The target is the energy transducer TonB from Xanthomonas.

Target sequence: PPPAPPAPPLPEDAAPGAPGSAAPSKAPVAGGDRPVPIEGQMRPPRYPSAALRRGDAGDVVVRVDVDATGNPGGVTLVQRSGSRDLDRAAMEAVRHWRFHPAQRNGQPVAGSTDIPFEFKPAQ

Starting binder: DDEEEELINQMRFYLRMILILLKEMIRSRRNGGPNSESYREEFLRVLRSYREVYEELKRLERQ

Predicted complex (target, then binder):
Amino acid sequence: PPPAPPAPPLPEDAAPGAPGSAAPSKAPVAGGDRPVPIEGQMRPPRYPSAALRRGDAGDVVVRVDVDATGNPGGVTLVQRSGSRDLDRAAMEAVRHWRFHPAQRNGQPVAGSTDIPFEFKPAQ
Amino acid sequence: DDEEEELINQMRFYLRMILILLKEMIRSRRNGGPNSESYREEFLRVLRSYREVYEELKRLERQ
């Protein structure tokens, strides 16, 4: 069961990013420097009218390939919702997003990230 | 009401993104990654957007 959503966190652990780290020798783990969507261009998908009328609901997970400049390229479904309209809406939304690119050794590189979407009618 | 559904969907989206950005910020900071400050800035912006949508939903529920 999913945990209840927490209250919005306070950013106290987000202490200032003072430059104090040496070049870390972290393993090139895929999860360490993933692309991150930029809030001002991160529009949520619109609930399609036909899907809403049918009562379609579900979760979609979309994998977005992001190039070294932060532009989305390939978009693939990792998890389908069971509704083509919902899946399509999620894929279309991310094509308009911009990202901070993945980083490796302080250099921007191509990478990918999985973006989850939840479609659930309010009533 | 379609307006309430849209706001609720926006809140769900932002809340999920808040959690993702927080996780990535912490991981990047722990690893000394250069994106830690970018994650922090986007996290704070999304948090602000979440609060704005939450207040709008509360306003609609009072109407």

All structures and binding effects here are computed, not measured, and they could be wrong.

The first variant combines Arg16 to Ser, Arg27 to Tyr and Glu42 to Asp, and it is predicted to bind worse than the starting design. In the starting design, Arg16 on the binder's first helix rests against target Pro116 and forms a salt bridge with target Glu118. Arg27, further along that helix, sits near target Arg34, a like charge. Glu42 on the second helix touches target Ile38 and His100 and hydrogen-bonds to His100 and to the backbone of Glu39. The variant yields no pose reliable enough to read new contacts from. Serine has no charge to pair with Glu118, which may contribute, but the three edits cannot be separated. The starting design stays the best design so far.

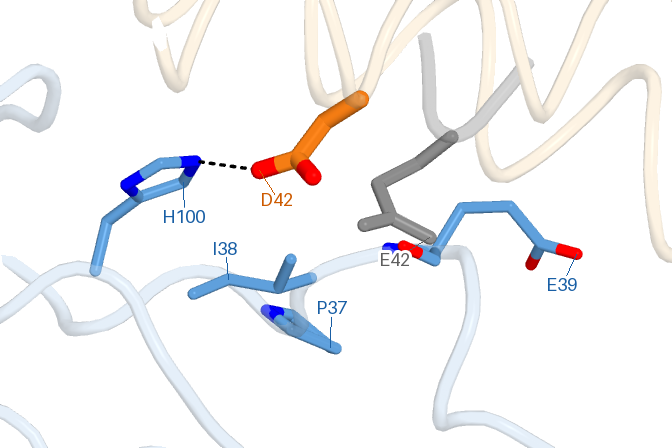
Glu42 (gray) to Asp (orange) on the binder, with target residues Pro37, Ile38, Glu39 and His100 in blue. Each close-up shows one of several predicted models, with close polar atoms joined by dashes; the text follows the consensus of the predictions, so the two can differ.

The next variant carries Glu5 to Gln and Glu6 to Gln, neighbors near the start of the first helix. This pair is expected to help. Glu5 only touches target Ala122, and Glu6 has no lasting contact. As glutamine, residue 5 reaches target Leu52, Pro121 and Ala122 and hydrogen-bonds to the backbone of Lys120 and Ala122, while Gln6 lies against target Arg46 and Tyr47 and hydrogen-bonds to the backbone of Tyr47. A likely reason is that a neutral amide can hydrogen-bond to backbone without bringing a negative charge. Both edits are carried forward.

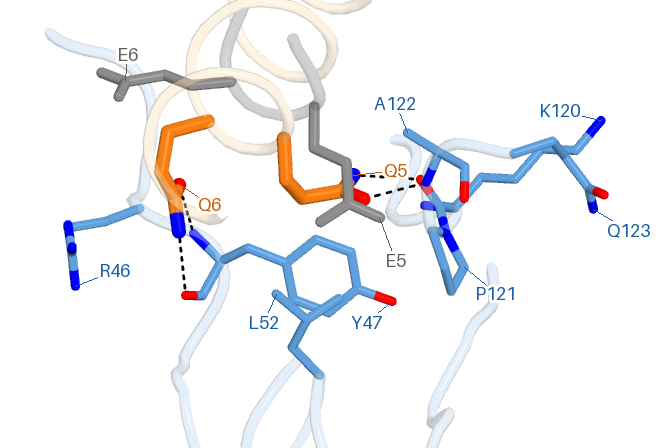
Glu5 to Gln and Glu6 to Gln, shown with target residues Arg46, Tyr47, Leu52, Lys120, Pro121, Ala122 and Gln123.

Gln10 to Ile and Tyr39 to Asp come together in the following variant, for a large predicted loss. Gln10, on the first helix, touches target Pro44. Tyr39, on the second, lies against target Val36 and hydrogen-bonds to the backbone of Arg34. No dependable pose emerges, so the new side chains' contacts are unknown. Aspartate lacks the aromatic ring that covers Val36, a plausible part of the loss, though the change at residue 10 is not ruled out. The best design so far is unchanged.

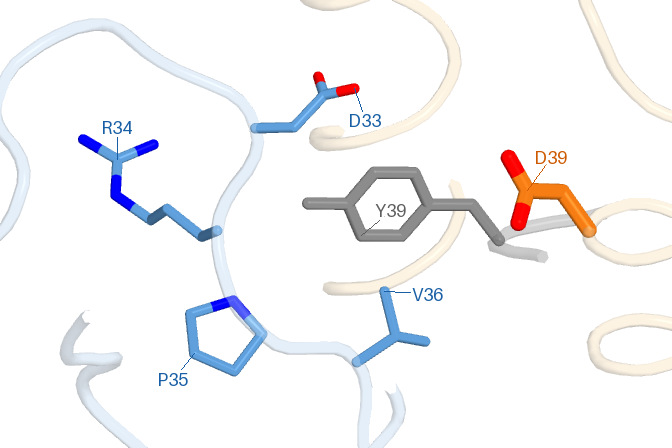
Tyr39 to Asp, the variant laid onto the earlier design's pose, with target residues Asp33, Arg34, Pro35 and Val36.

Another variant takes Ser36 to Thr, Ser38 to Asn and Tyr39 to Arg. Predicted affinity falls sharply. Ser36, in the loop between the helices, makes only slight contact with target Asp33, Ser38 rests on target His100, and Tyr39 holds the Val36 and Arg34 contacts just described. Again the pose is too uncertain to interpret. Arginine would put a positive charge near target Arg34 in place of an aromatic ring, which may be unfavorable, but no single edit can be blamed. None is kept.

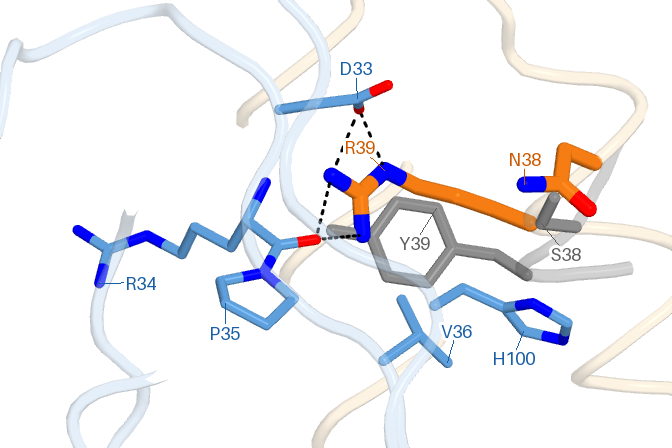
Ser38 to Asn and Tyr39 to Arg, with target residues Asp33, Arg34, Pro35, Val36 and His100.

Leu21 to Val and Arg27 to Lys, both on the first helix, are the next edits, and they are expected to hurt badly. Leu21 lightly brushes target Val36 and Pro37, and Arg27 sits near target Arg34. The model does not commit to a binding pose for the variant. Both changes look conservative, and the contacts offer no clear explanation for so large a drop. The best design so far stands.

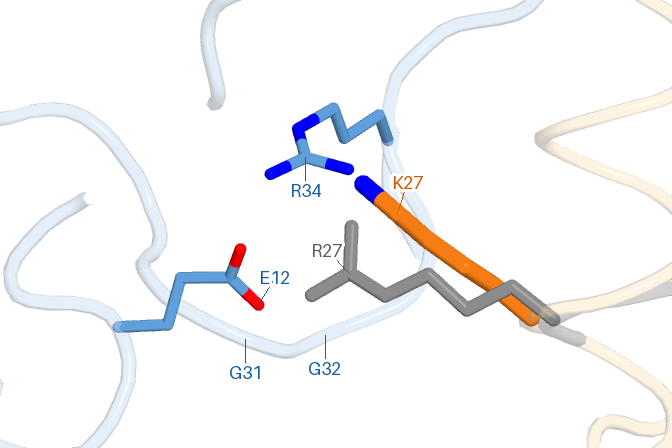
Arg27 to Lys, the variant laid onto the earlier design's pose, with target residues Glu12, Gly31, Gly32 and Arg34.

In the variant with Asn9 to His and Ile20 to Met, there is a predicted gain. Asn9 touches target Tyr47. His9 keeps that contact, adds target Phe119 and hydrogen-bonds to the backbone of Pro45. Residue 20 trades target Pro116 for Pro37. The pose also shifts: Ile8 now reaches target Ala122 and Phe13 reaches Pro45, while Gln5 gives up its contact with Pro121 and its hydrogen bond to Lys120. An aromatic ring that can also hydrogen-bond plausibly suits the ground around Tyr47 and Phe119. Both edits enter the best design so far, though their shares are unknown.

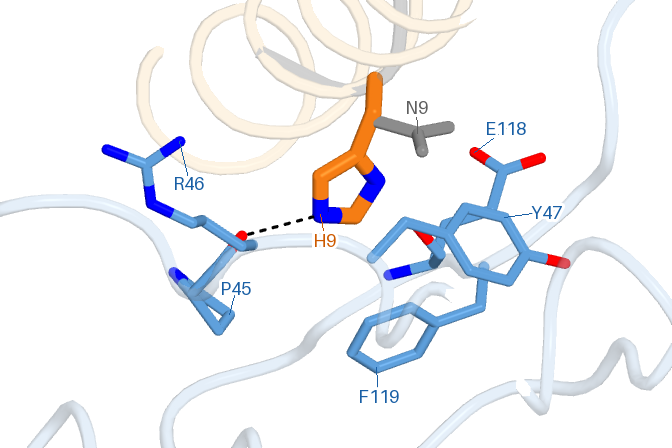
Asn9 to His, the old binder laid onto the new pose, with target residues Pro45, Arg46, Tyr47, Glu118 and Phe119.

Arg30 to Tyr and Glu42 to Asp are tried together, and this variant is predicted to bind far worse. Arg30, near the end of the first helix, has no lasting contact to lose. Glu42 touches target Val36, Ile38 and His100 and hydrogen-bonds to His100 and to the backbone of Glu39. The pose cannot be trusted, so no replacement contacts can be described. Aspartate has the same charge on a shorter side chain and may not reach as far, but tyrosine at residue 30 could also matter. Neither edit is retained.

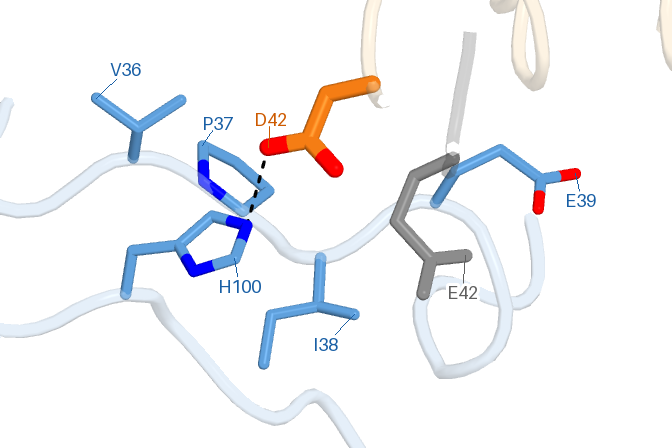
Glu42 to Asp, with target residues Val36, Pro37, Ile38, Glu39 and His100.

The next variant changes Arg16 to Val, Met20 to Phe and Glu61 to Ala. It is expected to help. Arg16 gives up its salt bridge with target Glu118, and Val16 rests against Pro116 and Glu118 instead. Phe20 keeps Met20's contact with target Pro37 and adds Ile115 and Pro116. Residue 61, near the end of the second helix, has no steady contact either way, while Arg12 gains one with Glu118. Nonpolar side chains probably suit the proline and isoleucine here well enough to offset a lost ion pair. All three edits are carried forward.

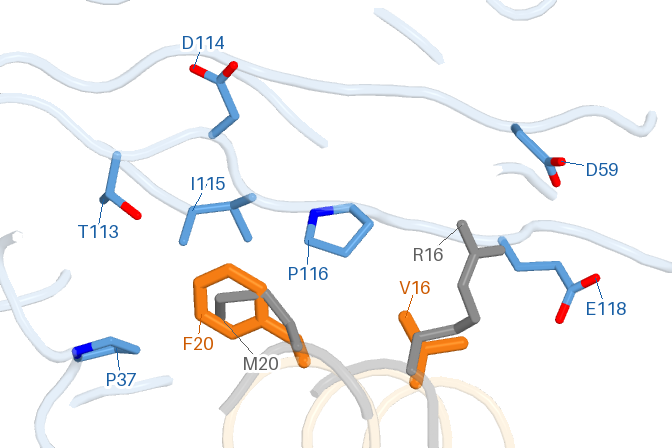
Arg16 to Val and Met20 to Phe, with target residues Pro37, Asp59, Thr113, Asp114, Ile115, Pro116 and Glu118.

Phe13 to Asn and Leu21 to Tyr make up another first-helix variant, with a large predicted loss. Phe13 sits among target Met42, Pro44, Pro45, Trp97 and Phe117. Asn13 keeps only Pro44 from that group and hydrogen-bonds to the backbone of Glu118. Tyr21 actually gains, touching target Val36 as well as Pro37 and hydrogen-bonding to the backbone of Pro37. The likeliest reason is that a small polar side chain cannot fill the space of an aromatic ring in a greasy pocket, though Tyr21 is not cleared. The best design so far remains in place.

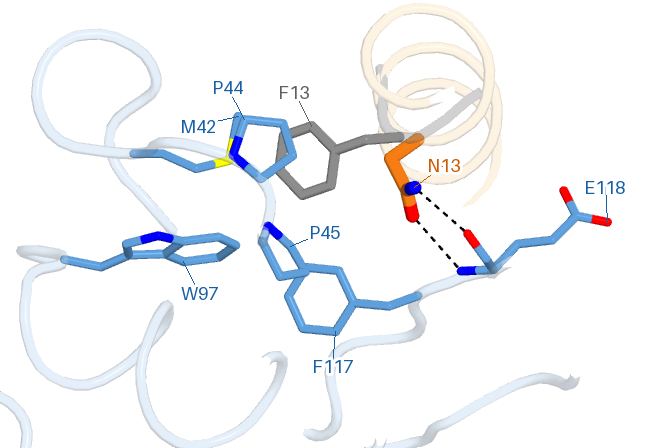
Phe13 to Asn, with target residues Met42, Pro44, Pro45, Trp97, Phe117 and Glu118.

Ser28 to Ala, Val46 to Leu and Val53 to Ile form the next variant, and predicted affinity falls. Ser28, late in the first helix, hydrogen-bonds to target Asp33, and alanine cannot. On the second helix, Leu46 keeps Val46's contact with target Glu39 and adds Met42, while residue 53 has no steady contact before or after. Tyr39 also loses its hydrogen bond to the backbone of Arg34, and Phe20 its contact with Pro37. The missing serine hydroxyl may contribute, but this combination does not prove it. No edit is kept.

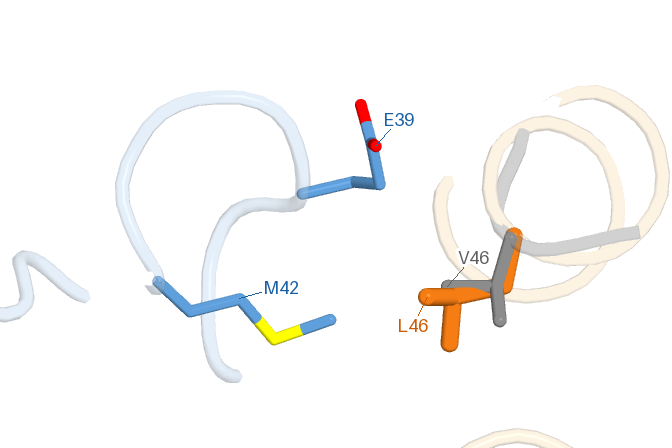
Val46 to Leu, the old binder laid onto the new pose, with target residues Glu39 and Met42.

With Arg27 to Glu and Asn31 to Ala, predicted affinity stays about level. Arg27 lies against target Arg34 despite the like charges, and Glu27 has no steady contact. Ala31, at the end of the first helix, gains a touch on target Gly31, and Asn35 gains a hydrogen bond to Gln103. Losing a contact between two positive charges may simply cost little. With no clear gain, the best design so far is not replaced.

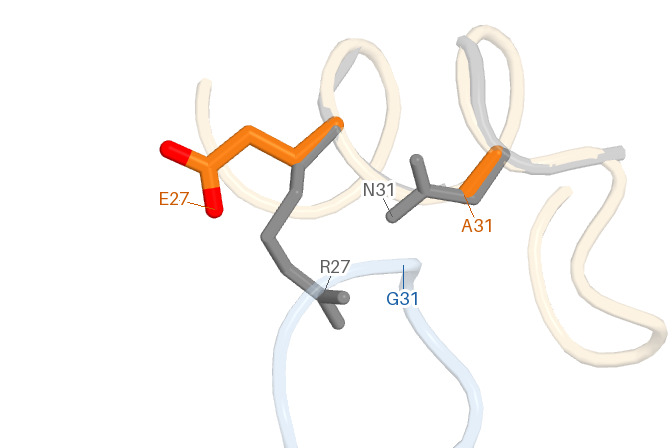
Arg27 to Glu and Asn31 to Ala, the old binder laid onto the new pose, with target residue Gly31.

Phe13 to Tyr, Arg45 to Ala and Ser49 to Asp are combined in a variant that is predicted to bind far worse. Phe13 holds the same greasy contacts as before, while on the second helix Arg45 touches target Glu39 and Ser49 hydrogen-bonds to it. The predicted pose is not firm enough to show what replaces them. Aspartate would set a negative charge near Glu39 just as a positive one is removed, a plausible source of repulsion. The added hydroxyl at residue 13 could matter too. All three edits are dropped.

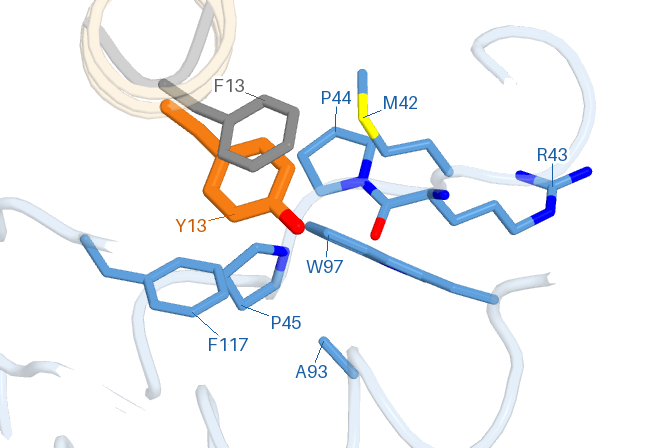
Phe13 to Tyr, the variant laid onto the earlier design's pose, with target residues Met42, Arg43, Pro44, Pro45, Ala93, Trp97 and Phe117.

Ile8 to Leu, Arg27 to Glu and Arg29 to Val, all on the first helix, leave predicted affinity essentially unchanged. Leu8 keeps Ile8's contact with target Ala122, as expected of two similar greasy side chains. Glu27 again has no steady contact, and residue 29 has none before or after. Elsewhere, Glu24 loses its salt bridge with target Arg34, apparently without a clear penalty. The best design so far carries on as it was.

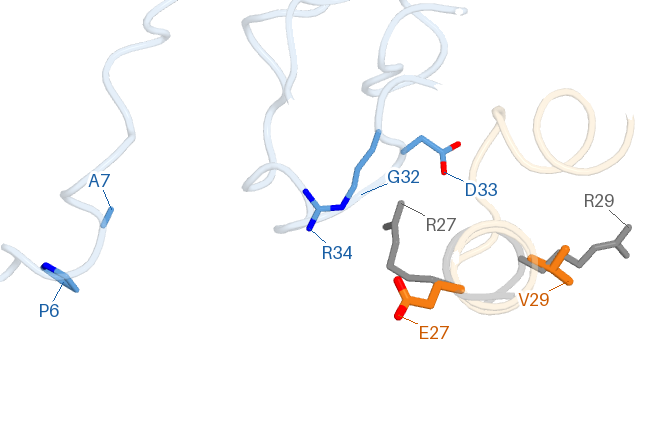
Arg27 to Glu and Arg29 to Val, with target residues Pro6, Ala7, Gly32, Asp33 and Arg34.

Val16 to Ser and Phe20 to Met revisit two positions on the first helix, and the pair is expected to hurt badly. Ser16 loses target Pro116 and hardly meets Glu118. Met20 keeps Pro116 but loses Pro37 and Ile115, and Arg12 lets go of Glu118. The likely reason is lost greasy contact, with serine both smaller and more polar than valine. The two effects remain entangled, and Val16 and Phe20 stay.

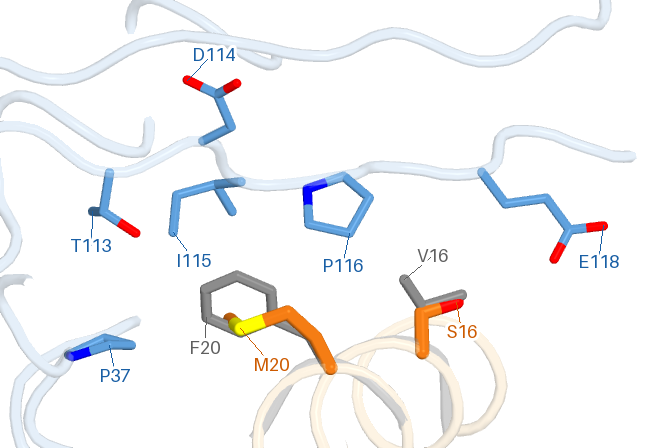
Val16 to Ser and Phe20 to Met, with target residues Pro37, Thr113, Asp114, Ile115, Pro116 and Glu118.

Asp2 to Glu, Met25 to Lys and Val46 to Leu bring a predicted gain. Asp2, at the start of the first helix, hardly meets target Leu52. Glu2 sits firmly against it, forms a salt bridge with Arg46 and hydrogen-bonds to Ser49. Residue 25 has no steady contact either way, and Leu46 again adds target Met42 to Glu39. The pose shifts, with Met17 reaching Trp97 and Leu21 easing off Pro37. Glutamate's longer side chain probably helps it reach Arg46, but the gain belongs to the set. All three edits join the best design so far.

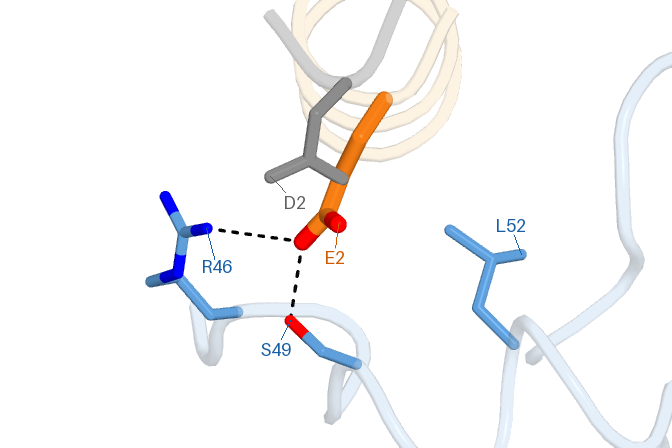
Asp2 to Glu, the old binder laid onto the new pose, with target residues Arg46, Ser49 and Leu52.

A variant with Leu21 to Trp and Arg29 to Leu follows, and predicted affinity drops steeply. Leu21 makes light contact with target Val36 and Pro37, and Trp21 presses on Val36. Residue 29 has no steady contact in either form. The pose shifts, and Met17 loses Trp97, Ser28 its hydrogen bond to Asp33, and Pro34 its contact with Gly32. The bulk of tryptophan may push the helix out of place. The best design so far keeps Leu21 and Arg29.

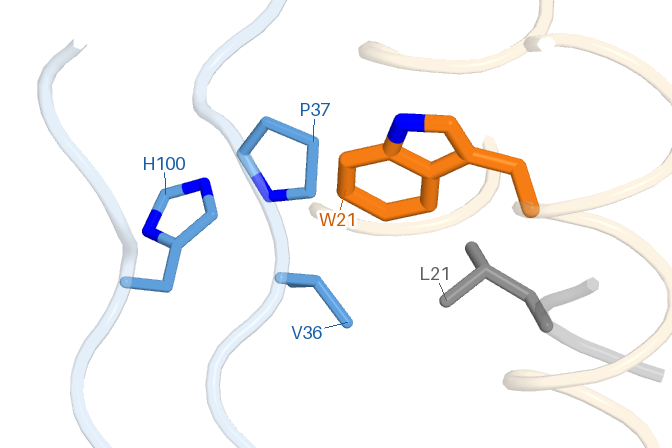
Leu21 to Trp, with target residues Val36, Pro37 and His100.

Glu4 to Asn, Glu37 to Lys and Glu41 to Met make little difference to predicted affinity. Glu4, on the first helix, gives up a contact with target Pro2. On the second, residue 37 has no steady contact in either form, and Glu41's slight touch on target Val29 disappears. These positions seem to sit at the margin, where side-chain charge matters little. The edits are not adopted.

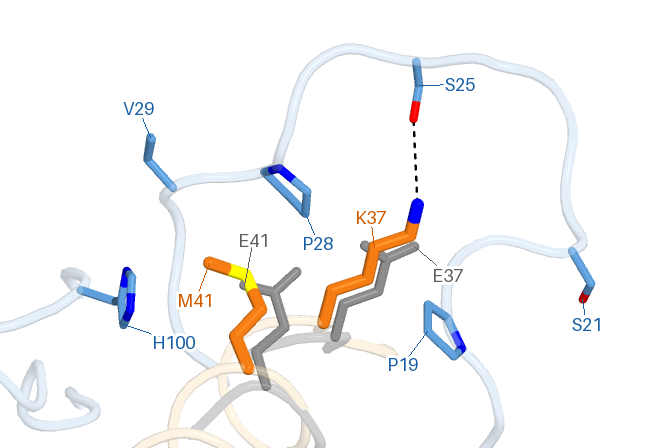
Glu37 to Lys and Glu41 to Met, with target residues Pro19, Ser21, Ser25, Pro28, Val29 and His100.

Tyr14 to His, Phe20 to Asn and Glu42 to Trp are combined next, with a large predicted loss. Tyr14 has only slight contact with target Glu39 and Pro44, and His14 has none that lasts. Asn20 keeps Pro116 but loses Pro37 and Ile115. Trp42 touches target Ala30 and Val36, giving up Ile38, His100 and both hydrogen bonds. The pose shifts, and Glu2 loses its salt bridge with Arg46. Swapping a greasy side chain for a polar one at 20, and a charged one for a greasy one at 42, plausibly works against both sites, but the shares are unknown. The best design so far is unchanged.

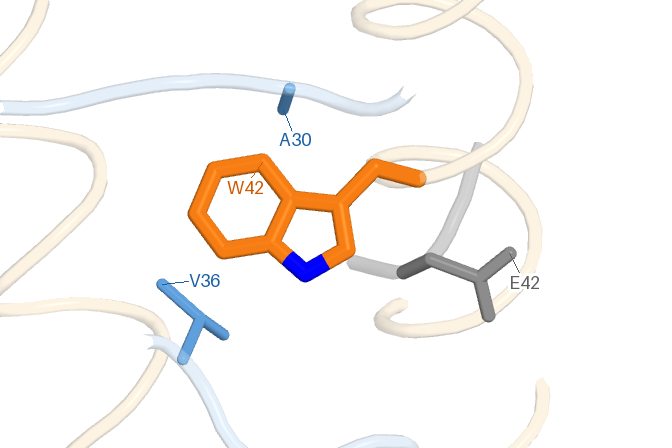
Glu42 to Trp, the old binder laid onto the new pose, with target residues Ala30 and Val36.

The overall best is therefore the variant that brought in Glu2, Lys25 and Leu46, on top of Gln5, Gln6, His9, Val16, Phe20 and Ala61. It is predicted to bind far better than the starting design.

Final design: DEEEQQLIHQMRFYLVMILFLLKEKIRSRRNGGPNSESYREEFLRLLRSYREVYEELKRLARQ

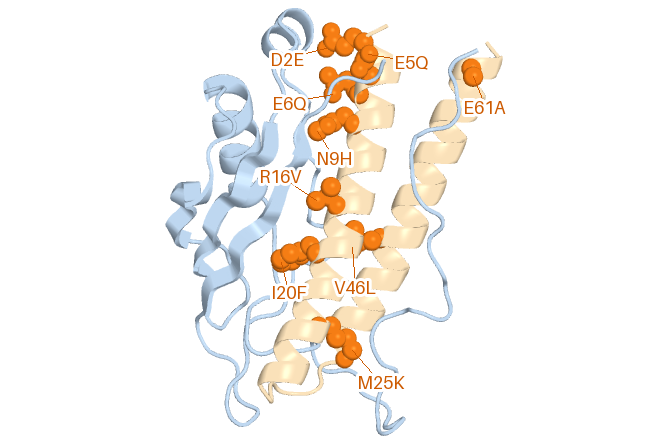
The whole final complex, target pale blue and binder pale orange, with the side chains that differ from the start as orange spheres.

For this target, the predictions favor a first helix with a greasy middle and a polar start. Phe13 fills the pocket of target Met42, Pro44, Pro45, Trp97 and Phe117, and both replacements tried, Asn and Tyr, come with large predicted losses. Val16 and Phe20 cover Ile115 and Pro116. Serine at 16 appears only in losing variants, as does asparagine at 20, while methionine at 20 is part of one gain and one loss. Leu21 looks sensitive despite its modest contacts: Val, Tyr and Trp all accompany large losses, always beside another edit. Near the start, Glu2 suits Arg46 and Ser49, Gln5 and Gln6 suit exposed backbone, and His9 suits Tyr47 and Phe119.

On the second helix, the predictions favor an aromatic Tyr39 against Val36 and a glutamate at 42 for His100 and the backbone of Glu39. Every replacement at either position falls in a losing variant, though never alone. Leu46 adds contact with Met42, but it appears in both a loss and a gain, so its own value is open. Ser28's hydrogen bond to Asp33 seems worth keeping, since it is missing from several losing variants. By contrast, residue 27 tolerates glutamate in two variants, and residues 4, 37 and 41 tolerate change together, so they offer freedom but little expected gain. What to avoid, on these predictions, is polar side chains in the greasy middle, extra negative charge facing Glu39, and reshaping Leu21.